# Reading an antibody interface on a Bacteroidota dihydroorotase

A proline set within a strand is the most distinctive residue of this site, its ring lying among valines, a leucine and a scatter of charged side chains. The target is dihydroorotase from Bacteroidota, possibly just one domain of it, and the binder is an antibody Fv. All structures and outcomes here are computed, not measured.

Target sequence: MKKSLFTFIAVLLVSSISLAHTDNKEQEKPQVGDTLLVSESVGEYYKHVNFPRLNTIVKRGGVATYKSVVNVPVVITKIMDSKDGASIVQIERADGKKFFNQTKYITASYEDAISSGELKLKS

Starting design: VH: EVQLQQSGPDLVKPGASVKISCKTSGYTFTDLAMHWVKQSHGKSLEWIGGIYLGEGQTSYNQKFKDKATMTVDKSSSTGYMELRSLTSEDSAVYYCTRTDPELGPIHIFAYWGQGTLVTVSS VL: DIQMTQTTSSLSASLGDRVTITCSASQGILNAVNWYQQKPDGTVKLLIYYASNLQSGVPSRFSGSGSGTDYSLTISNLEPEDIATYYCQQLFNRPLTFGGGTKLEIK

Modelled complex:
Amino acid sequence: MKKSLFTFIAVLLVSSISLAHTDNKEQEKPQVGDTLLVSESVGEYYKHVNFPRLNTIVKRGGVATYKSVVNVPVVITKIMDSKDGASIVQIERADGKKFFNQTKYITASYEDAISSGELKLKS
Amino acid sequence: EVQLQQSGPDLVKPGASVKISCKTSGYTFTDLAMHWVKQSHGKSLEWIGGIYLGEGQTSYNQKFKDKATMTVDKSSSTGYMELRSLTSEDSAVYYCTRTDPELGPIHIFAYWGQGTLVTVSS
Amino acid sequence: DIQMTQTTSSLSASLGDRVTITCSASQGILNAVNWYQQKPDGTVKLLIYYASNLQSGVPSRFSGSGSGTDYSLTISNLEPEDIATYYCQQLFNRPLTFGGGTKLEIK
Repeated sequence: MKKSLFTFIAVLLVSSISLAHTDNKEQEKPQVGDTLLVSESVGEYYKHVNFPRLNTIVKRGGVATYKSVVNVPVVITKIMDSKDGASIVQIERADGKKFFNQTKYITASYEDAISSGELKLKS
Repeated sequence: EVQLQQSGPDLVKPGASVKISCKTSGYTFTDLAMHWVKQSHGKSLEWIGGIYLGEGQTSYNQKFKDKATMTVDKSSSTGYMELRSLTSEDSAVYYCTRTDPELGPIHIFAYWGQGTLVTVSS
Repeated sequence: DIQMTQTTSSLSASLGDRVTITCSASQGILNAVNWYQQKPDGTVKLLIYYASNLQSGVPSRFSGSGSGTDYSLTISNLEPEDIATYYCQQLFNRPLTFGGGTKLEIK
């Protein structure tokens, strides 16, 4: 009685885990066309999104702030490297403008940028 | 200037497949994408999916994942969409669209083909 | 999925009128909206991208505006060639989705 119920529950759980695991793998990997939001850096600069340092932005004629990229939608336009579950992605502003009026393309360490909160997935 | 030329209309039987072609200007960009859009008679537009020409990655609307297959031949600057296991629900006009790298990323449908009518009749 | 709603399915106006077509998203989309024109012969072209940017070759009488969930396309001086159906489309998240369209007729 208990063993039969346990076996039935285990089969259902395994099936559910298998379906969810398949779906999660698709959602976990970055894909070209994925839209993300840029969030705030924790420190003085971004660690996992390769925005220039503030002094470099100023040397190129920009303003010494990251405010122009906070809450900005970006799109993955290329998967440049994917090794050992670590992906380097190329992103662009979704609105077609240049980051800091200077550069169209930025690279990011996708998994680290997501886990650090520097990039956010949209629900 | 930029033109997308689609293959002509098809009349097909249920259960068959059809392959629609879309020829565009011949050049290669890593941020260039081709998309396909369905319009059933008297209905709105539905995004089927996109194929990203840099890496050849595809992204499908889940609704069409088991219906459509998109491919591209870079040497002829021609994209293809195959629709399989056709039913009357697949009767529609199908558009190809292409992005423009000057407008930004790969989801702005800057250029549209003329449309291809597919009629599925028993 | 993000639903795009154009509550007005059909609109009649006179030549020279100012016409506004609206579109609402089921969530905020941060200006990630395009506008397309479909002529009666089925020809489709991009008018406005990212809420307010005018595509090259589109007459300046077309403009786009809005924020958050609410967006609009305005034609400031209606011309005979503007007889068409107008669609909004969000590009905030996949699947990319279109509004139901607004058919514009001239009286």

Numbering runs sequentially along each chain, not by an antibody convention. Each variant is compared with the parent sequence, the best design up to that point.

## 1. Heavy-chain p.Glu55Gln

Where p.Glu55Gln is made in CDR-H2, the binder's predicted affinity climbs. The glutamate only grazes the target's Lys78 and Ile79, whereas glutamine lies against Lys78 and hydrogen-bonds to the Ile79 backbone. An amide can donate hydrogen bonds as well as accept them, which may suit this strand better than a carboxylate, despite the nearby lysine. The change enters the parent sequence.

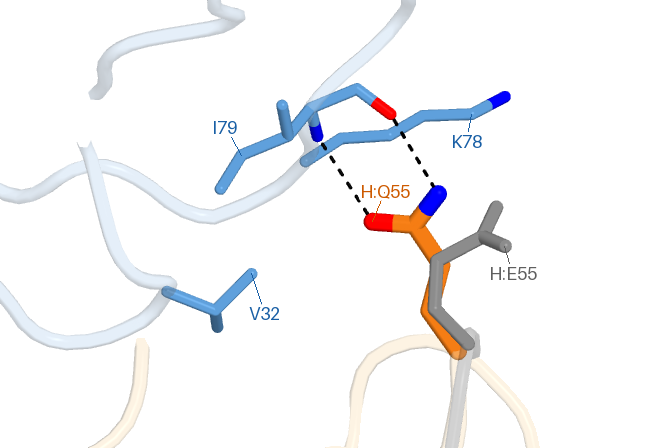
Heavy-chain p.Glu55Gln near target Val32, Lys78 and Ile79, with the old side chain gray, the new one orange and target residues blue. The close-ups each come from a single predicted structure, whose polar contacts are dashed; the discussion ignores those that don't recur across predictions.

## 2. Light-chain p.Leu30Tyr

The binder is altered by p.Leu30Tyr in CDR-L1, and its modelled grip on the target tightens. Leucine touches only the target's Pro73, while tyrosine covers Leu37 too. Light-chain Phe92 also settles against target Thr35 and Pro73. Aromatic rings pair well with proline, and the broader side chain probably completes a small hydrophobic cluster. This change is also carried forward.

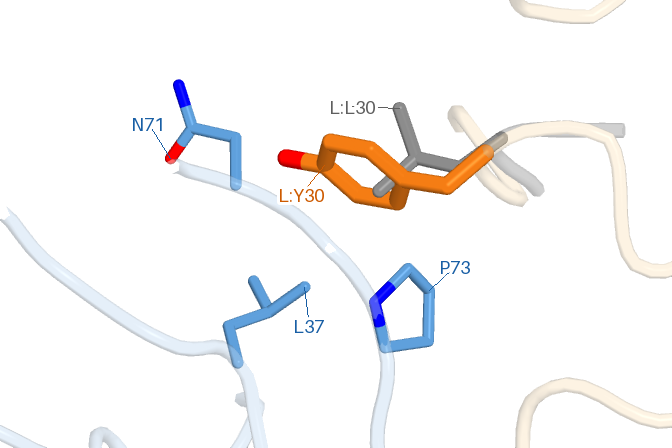
Light-chain p.Leu30Tyr near target Leu37, Asn71 and Pro73.

## 3. Light-chain p.Ala32Ile

The short version for p.Ala32Ile in CDR-L1: likely worse binding. Alanine has no lasting contact, and isoleucine reaches the target's Pro73 and Ala94, but the heavy chain's contacts shift. Heavy-chain Ile106 trades target Val75 for Val32 and Gly33, and heavy-chain His107 gains a hydrogen bond to the Gly33 backbone. Heavy-chain Pro105 and Tyr52 lose target Arg93 and Gly33, respectively. The added bulk seems to disturb the surrounding fit, so alanine stays.

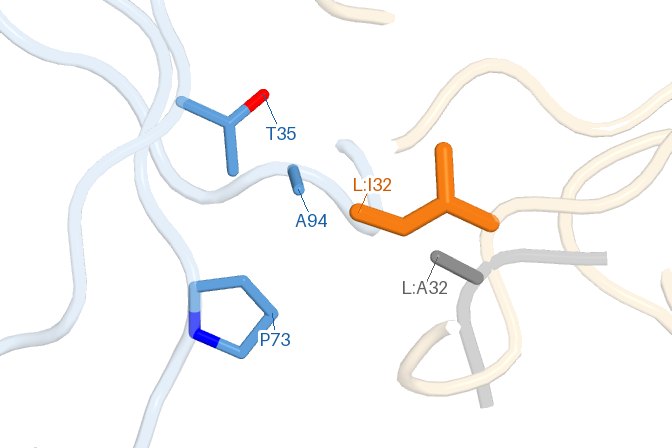
Light-chain p.Ala32Ile near target Thr35, Pro73 and Ala94.

## 4. Heavy-chain p.His107Asn

With p.His107Asn in CDR-H3, computed affinity slips. Histidine rests against the target's Gly33, and asparagine exchanges that contact for a hydrogen bond to the same residue's backbone. Glycine leaves the main chain exposed, and a flat ring covering it may be worth more than a polar bond that competes with water. Histidine is retained.

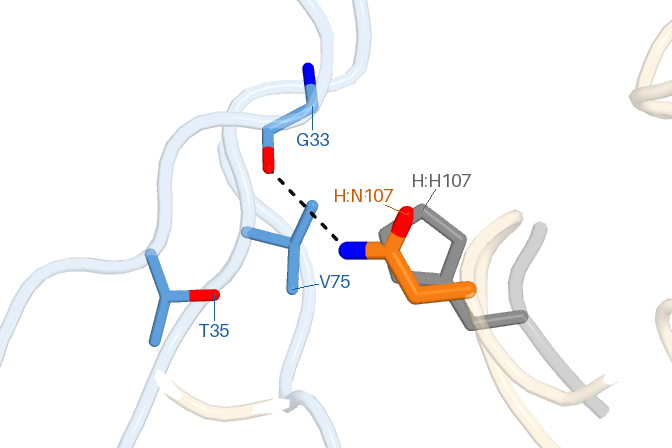
Heavy-chain p.His107Asn near target Gly33, Thr35 and Val75.

## 5. Light-chain p.Phe92Asp

Altering CDR-L3 by p.Phe92Asp leaves the predicted grip about as it was. Phenylalanine lies against the target's Thr35, Pro73 and Lys122, and its backbone hydrogen-bonds to Thr35. Aspartate gives all of this up and forms a salt bridge with Lys122, which apparently compensates. With no net gain, the parent sequence keeps phenylalanine.

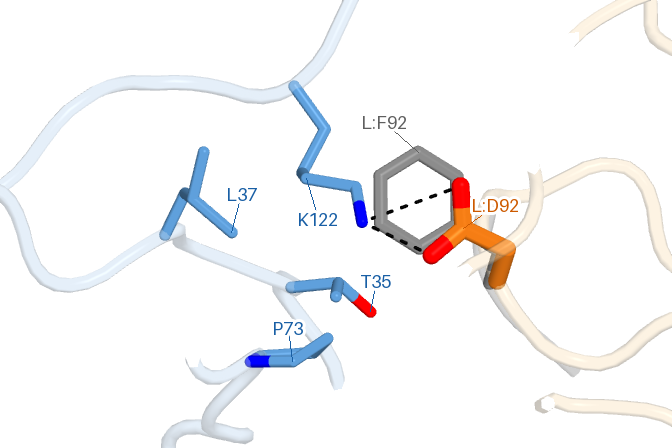
Light-chain p.Phe92Asp near target Thr35, Leu37, Pro73 and Lys122.

## 6. Light-chain p.Asn93Gln

For p.Asn93Gln in CDR-L3, the forecast is essentially no change in binding. Asparagine sits against the target's Lys122 and hydrogen-bonds to it, while the longer glutamine merely brushes Lys122 and Ser123. A bond to a flexible lysine beside the target's C-terminus may simply contribute little. The change is not adopted.

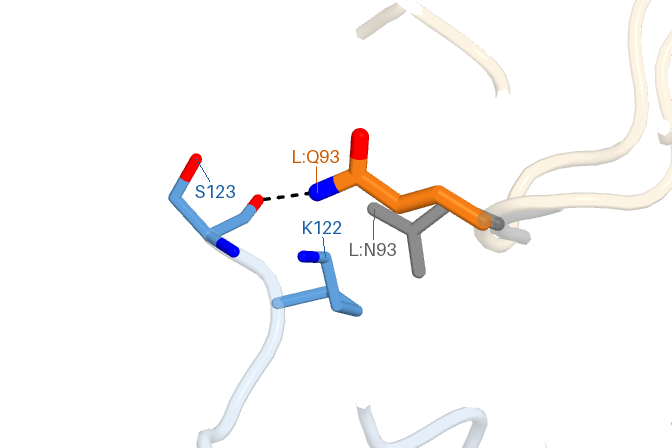
Light-chain p.Asn93Gln near target Lys122 and Ser123.

## 7. Heavy-chain p.Pro105Asp

Where p.Pro105Asp is made in CDR-H3, predicted affinity falls sharply. Proline nestles against the target's Val75, Glu92, Arg93 and Ala94, and aspartate holds on to only Val75 and Ala94. It puts a charge against nonpolar side chains, not far from the acidic Glu92, and removes a ring that restrains the loop. Either effect could account for the loss, and proline remains.

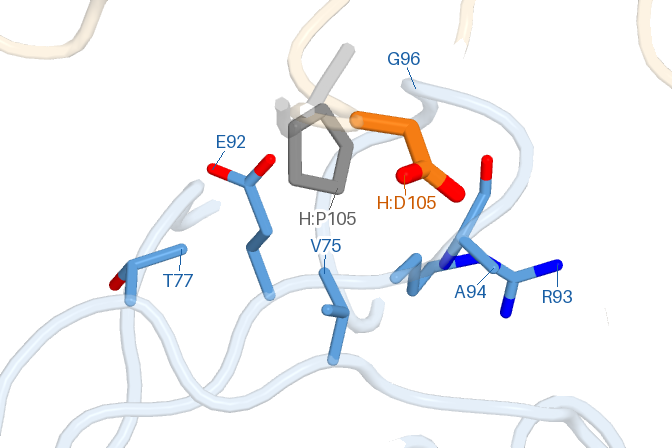
Heavy-chain p.Pro105Asp near target Val75, Glu92, Arg93 and Ala94.

## 8. Light-chain p.Tyr30Phe

The binder is altered by p.Tyr30Phe, and its modelled hold is much the same. Phenylalanine covers the target's Leu37 and Pro73 just as tyrosine does. Since only the hydroxyl is removed, the ring appears to be what matters here. The parent sequence continues with tyrosine.

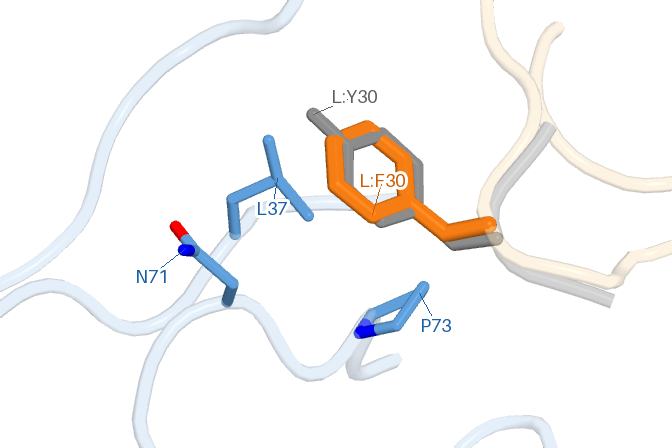
Light-chain p.Tyr30Phe near target Leu37, Asn71 and Pro73.

## 9. Heavy-chain p.Leu103Ile

The short version for p.Leu103Ile in CDR-H3: likely no change in binding. Both isomers only skim the target's Asp95 and Gly96. With so little surface engaged, moving the branch point presumably makes little difference. Leucine is kept.

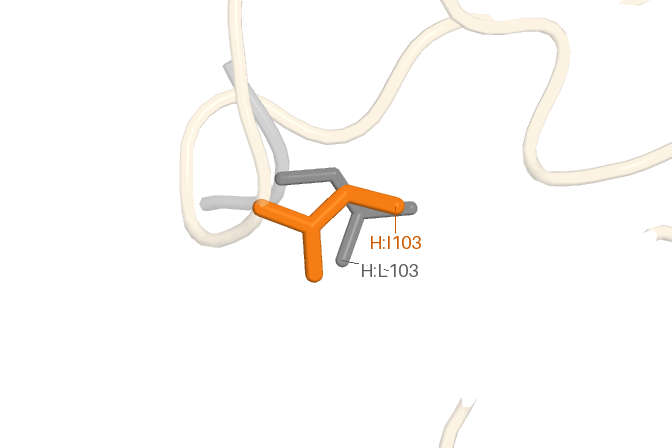
Heavy-chain p.Leu103Ile, with no target residue close enough to be drawn.

## 10. Light-chain p.Tyr50Asn

With p.Tyr50Asn in CDR-L2, the expected affinity declines. Tyrosine spans Ala94 and Asp95 in a target loop. Asparagine still touches Asp95 and hydrogen-bonds to its backbone, but no longer reaches Ala94, and heavy-chain Tyr52 loses target Gly33. The new bond evidently does not replace the ring's coverage, so tyrosine stays.

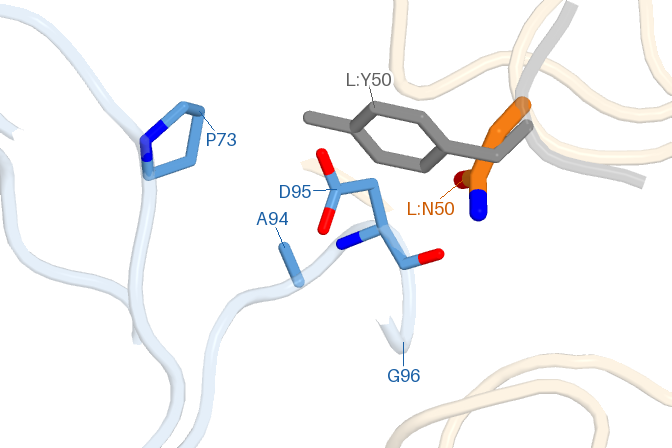
Light-chain p.Tyr50Asn near target Pro73, Ala94, Asp95 and Gly96.

## 11. Light-chain p.Phe92Gln

The binder is altered by p.Phe92Gln, and its predicted grip loosens greatly. The backbone hydrogen bond to the target's Thr35 survives, but the side-chain contacts with Thr35, Pro73 and Lys122 vanish. Like aspartate, glutamine forfeits the ring, but it has no charge to offer Lys122 in return, which probably explains the difference between them. The variant is set aside.

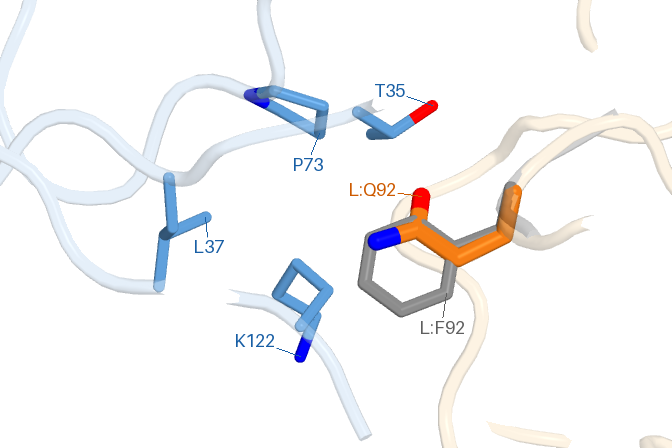
Light-chain p.Phe92Gln near target Thr35, Leu37, Pro73 and Lys122.

## 12. Light-chain p.Phe92Trp

For p.Phe92Trp, the prediction is weaker binding. Tryptophan keeps phenylalanine's contacts with the target's Thr35, Pro73 and Lys122 and adds Leu37. However, its backbone no longer hydrogen-bonds to Thr35, and heavy-chain Tyr52 loses target Gly33. The larger ring may fit only by nudging the main chain out of place. Phenylalanine remains in the parent sequence.

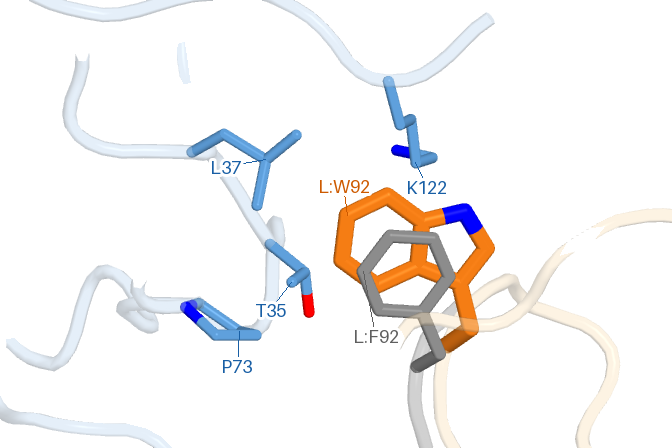
Light-chain p.Phe92Trp near target Thr35, Leu37, Pro73 and Lys122.

## 13. Light-chain p.Tyr30Gln

Where p.Tyr30Gln is made, modelled affinity slips. Glutamine keeps the target's Pro73 and hydrogen-bonds to the Asn71 backbone, but loses Leu37. Light-chain Phe92 gains a backbone hydrogen bond to target Lys122 while its packing against Thr35 and Pro73 disappears. Much as with the original leucine, the cluster seems incomplete without a ring at position 30. Tyrosine is retained.

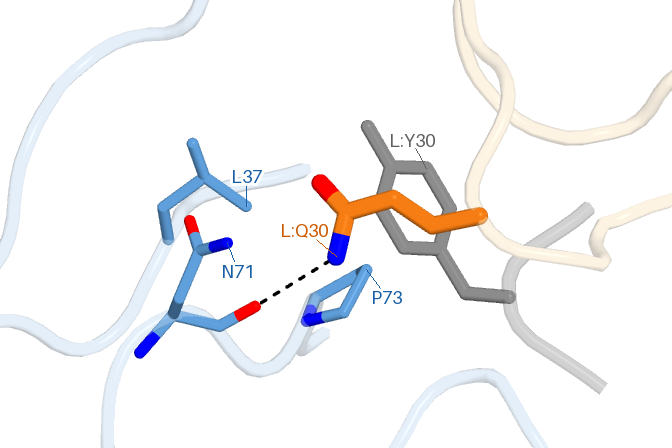
Light-chain p.Tyr30Gln near target Leu37, Asn71 and Pro73.

## 14. Light-chain p.Tyr50Leu

Altering the binder by p.Tyr50Leu loosens its computed grip severely. Leucine touches the target's Asp95 but not Ala94. Heavy-chain Pro105 also loses target Val75 and Glu92, and heavy-chain Tyr52 loses target Gly33. Hydrophobicity alone is apparently not enough: leucine offers neither tyrosine's reach nor asparagine's hydrogen bond, and CDR-H3 seems to be unseated as well. The change is discarded.

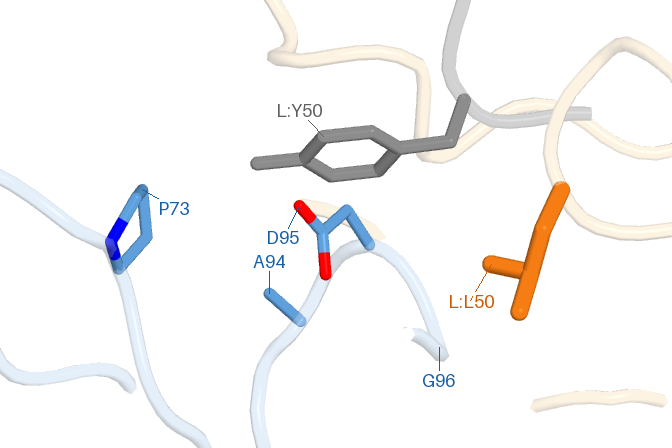
Light-chain p.Tyr50Leu near target Pro73, Ala94, Asp95 and Gly96.

## 15. Heavy-chain p.Gly104Gln

The short version for p.Gly104Gln in CDR-H3: likely poorer binding. Glycine just grazes the target's Gly96, and glutamine finds no stable partner. Next door, heavy-chain Pro105 loses target Val75 and Arg93. Glycine may permit a backbone turn that positions the proline, and it stays.

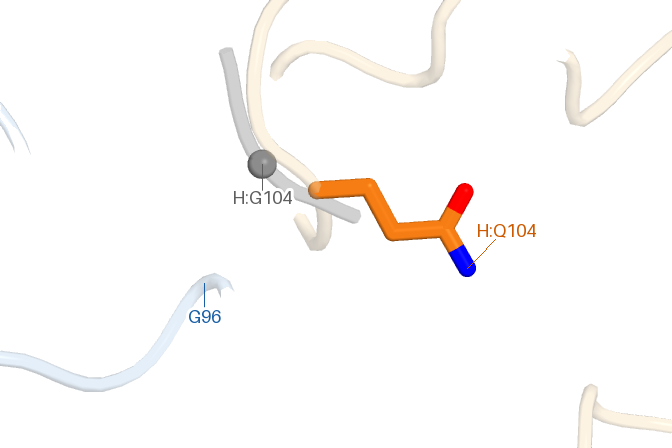
Heavy-chain p.Gly104Gln near target Gly96.

## The resulting design

The best design combines heavy-chain p.Glu55Gln + light-chain p.Leu30Tyr. It is predicted to bind far better than the starting design, although the modelled interface is only moderately confident.

Final design: VH: EVQLQQSGPDLVKPGASVKISCKTSGYTFTDLAMHWVKQSHGKSLEWIGGIYLGQGQTSYNQKFKDKATMTVDKSSSTGYMELRSLTSEDSAVYYCTRTDPELGPIHIFAYWGQGTLVTVSS VL: DIQMTQTTSSLSASLGDRVTITCSASQGIYNAVNWYQQKPDGTVKLLIYYASNLQSGVPSRFSGSGSGTDYSLTISNLEPEDIATYYCQQLFNRPLTFGGGTKLEIK

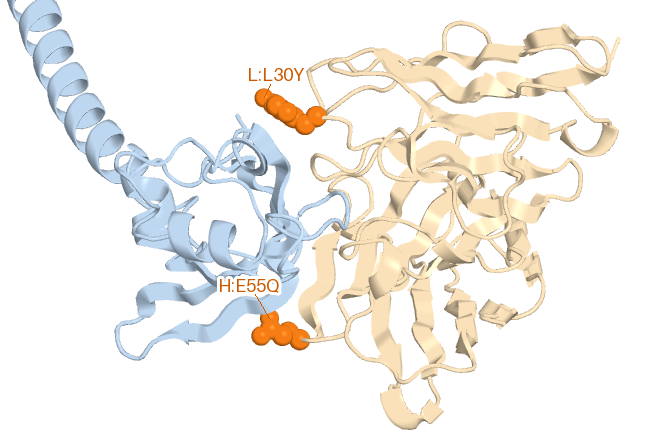
The whole final complex, with the target pale blue, the binder pale orange and the side chains that differ from the start as orange spheres.

## What this target wants

The predictions favor well-fitted rings over the target's nonpolar patches. Around target Leu37 and Pro73, that means tyrosine or phenylalanine at light-chain 30 and phenylalanine at light-chain 92, where aspartate paired with target Lys122 does about as well. The surface from target Val75 across to Asp95 favors proline at heavy-chain 105, glycine just before it and tyrosine at light-chain 50. Target Gly33 favors histidine at heavy-chain 107, and target Lys78 and Ile79 favor glutamine over glutamate at heavy-chain 55.

Conservative swaps at light-chain 93 and heavy-chain 103 matter little. The salt bridge from light-chain Arg94 to target Asp34 and the backbone hydrogen bond from heavy-chain Pro101 to target Lys104 persist in the final model, but neither is tested.

The predictions argue against extra bulk at light-chain 32 or 92, aspartate at heavy-chain 105 and leucine at light-chain 50. They also disfavor trading a contacting ring for a neutral amide, even when that amide finds a new hydrogen bond.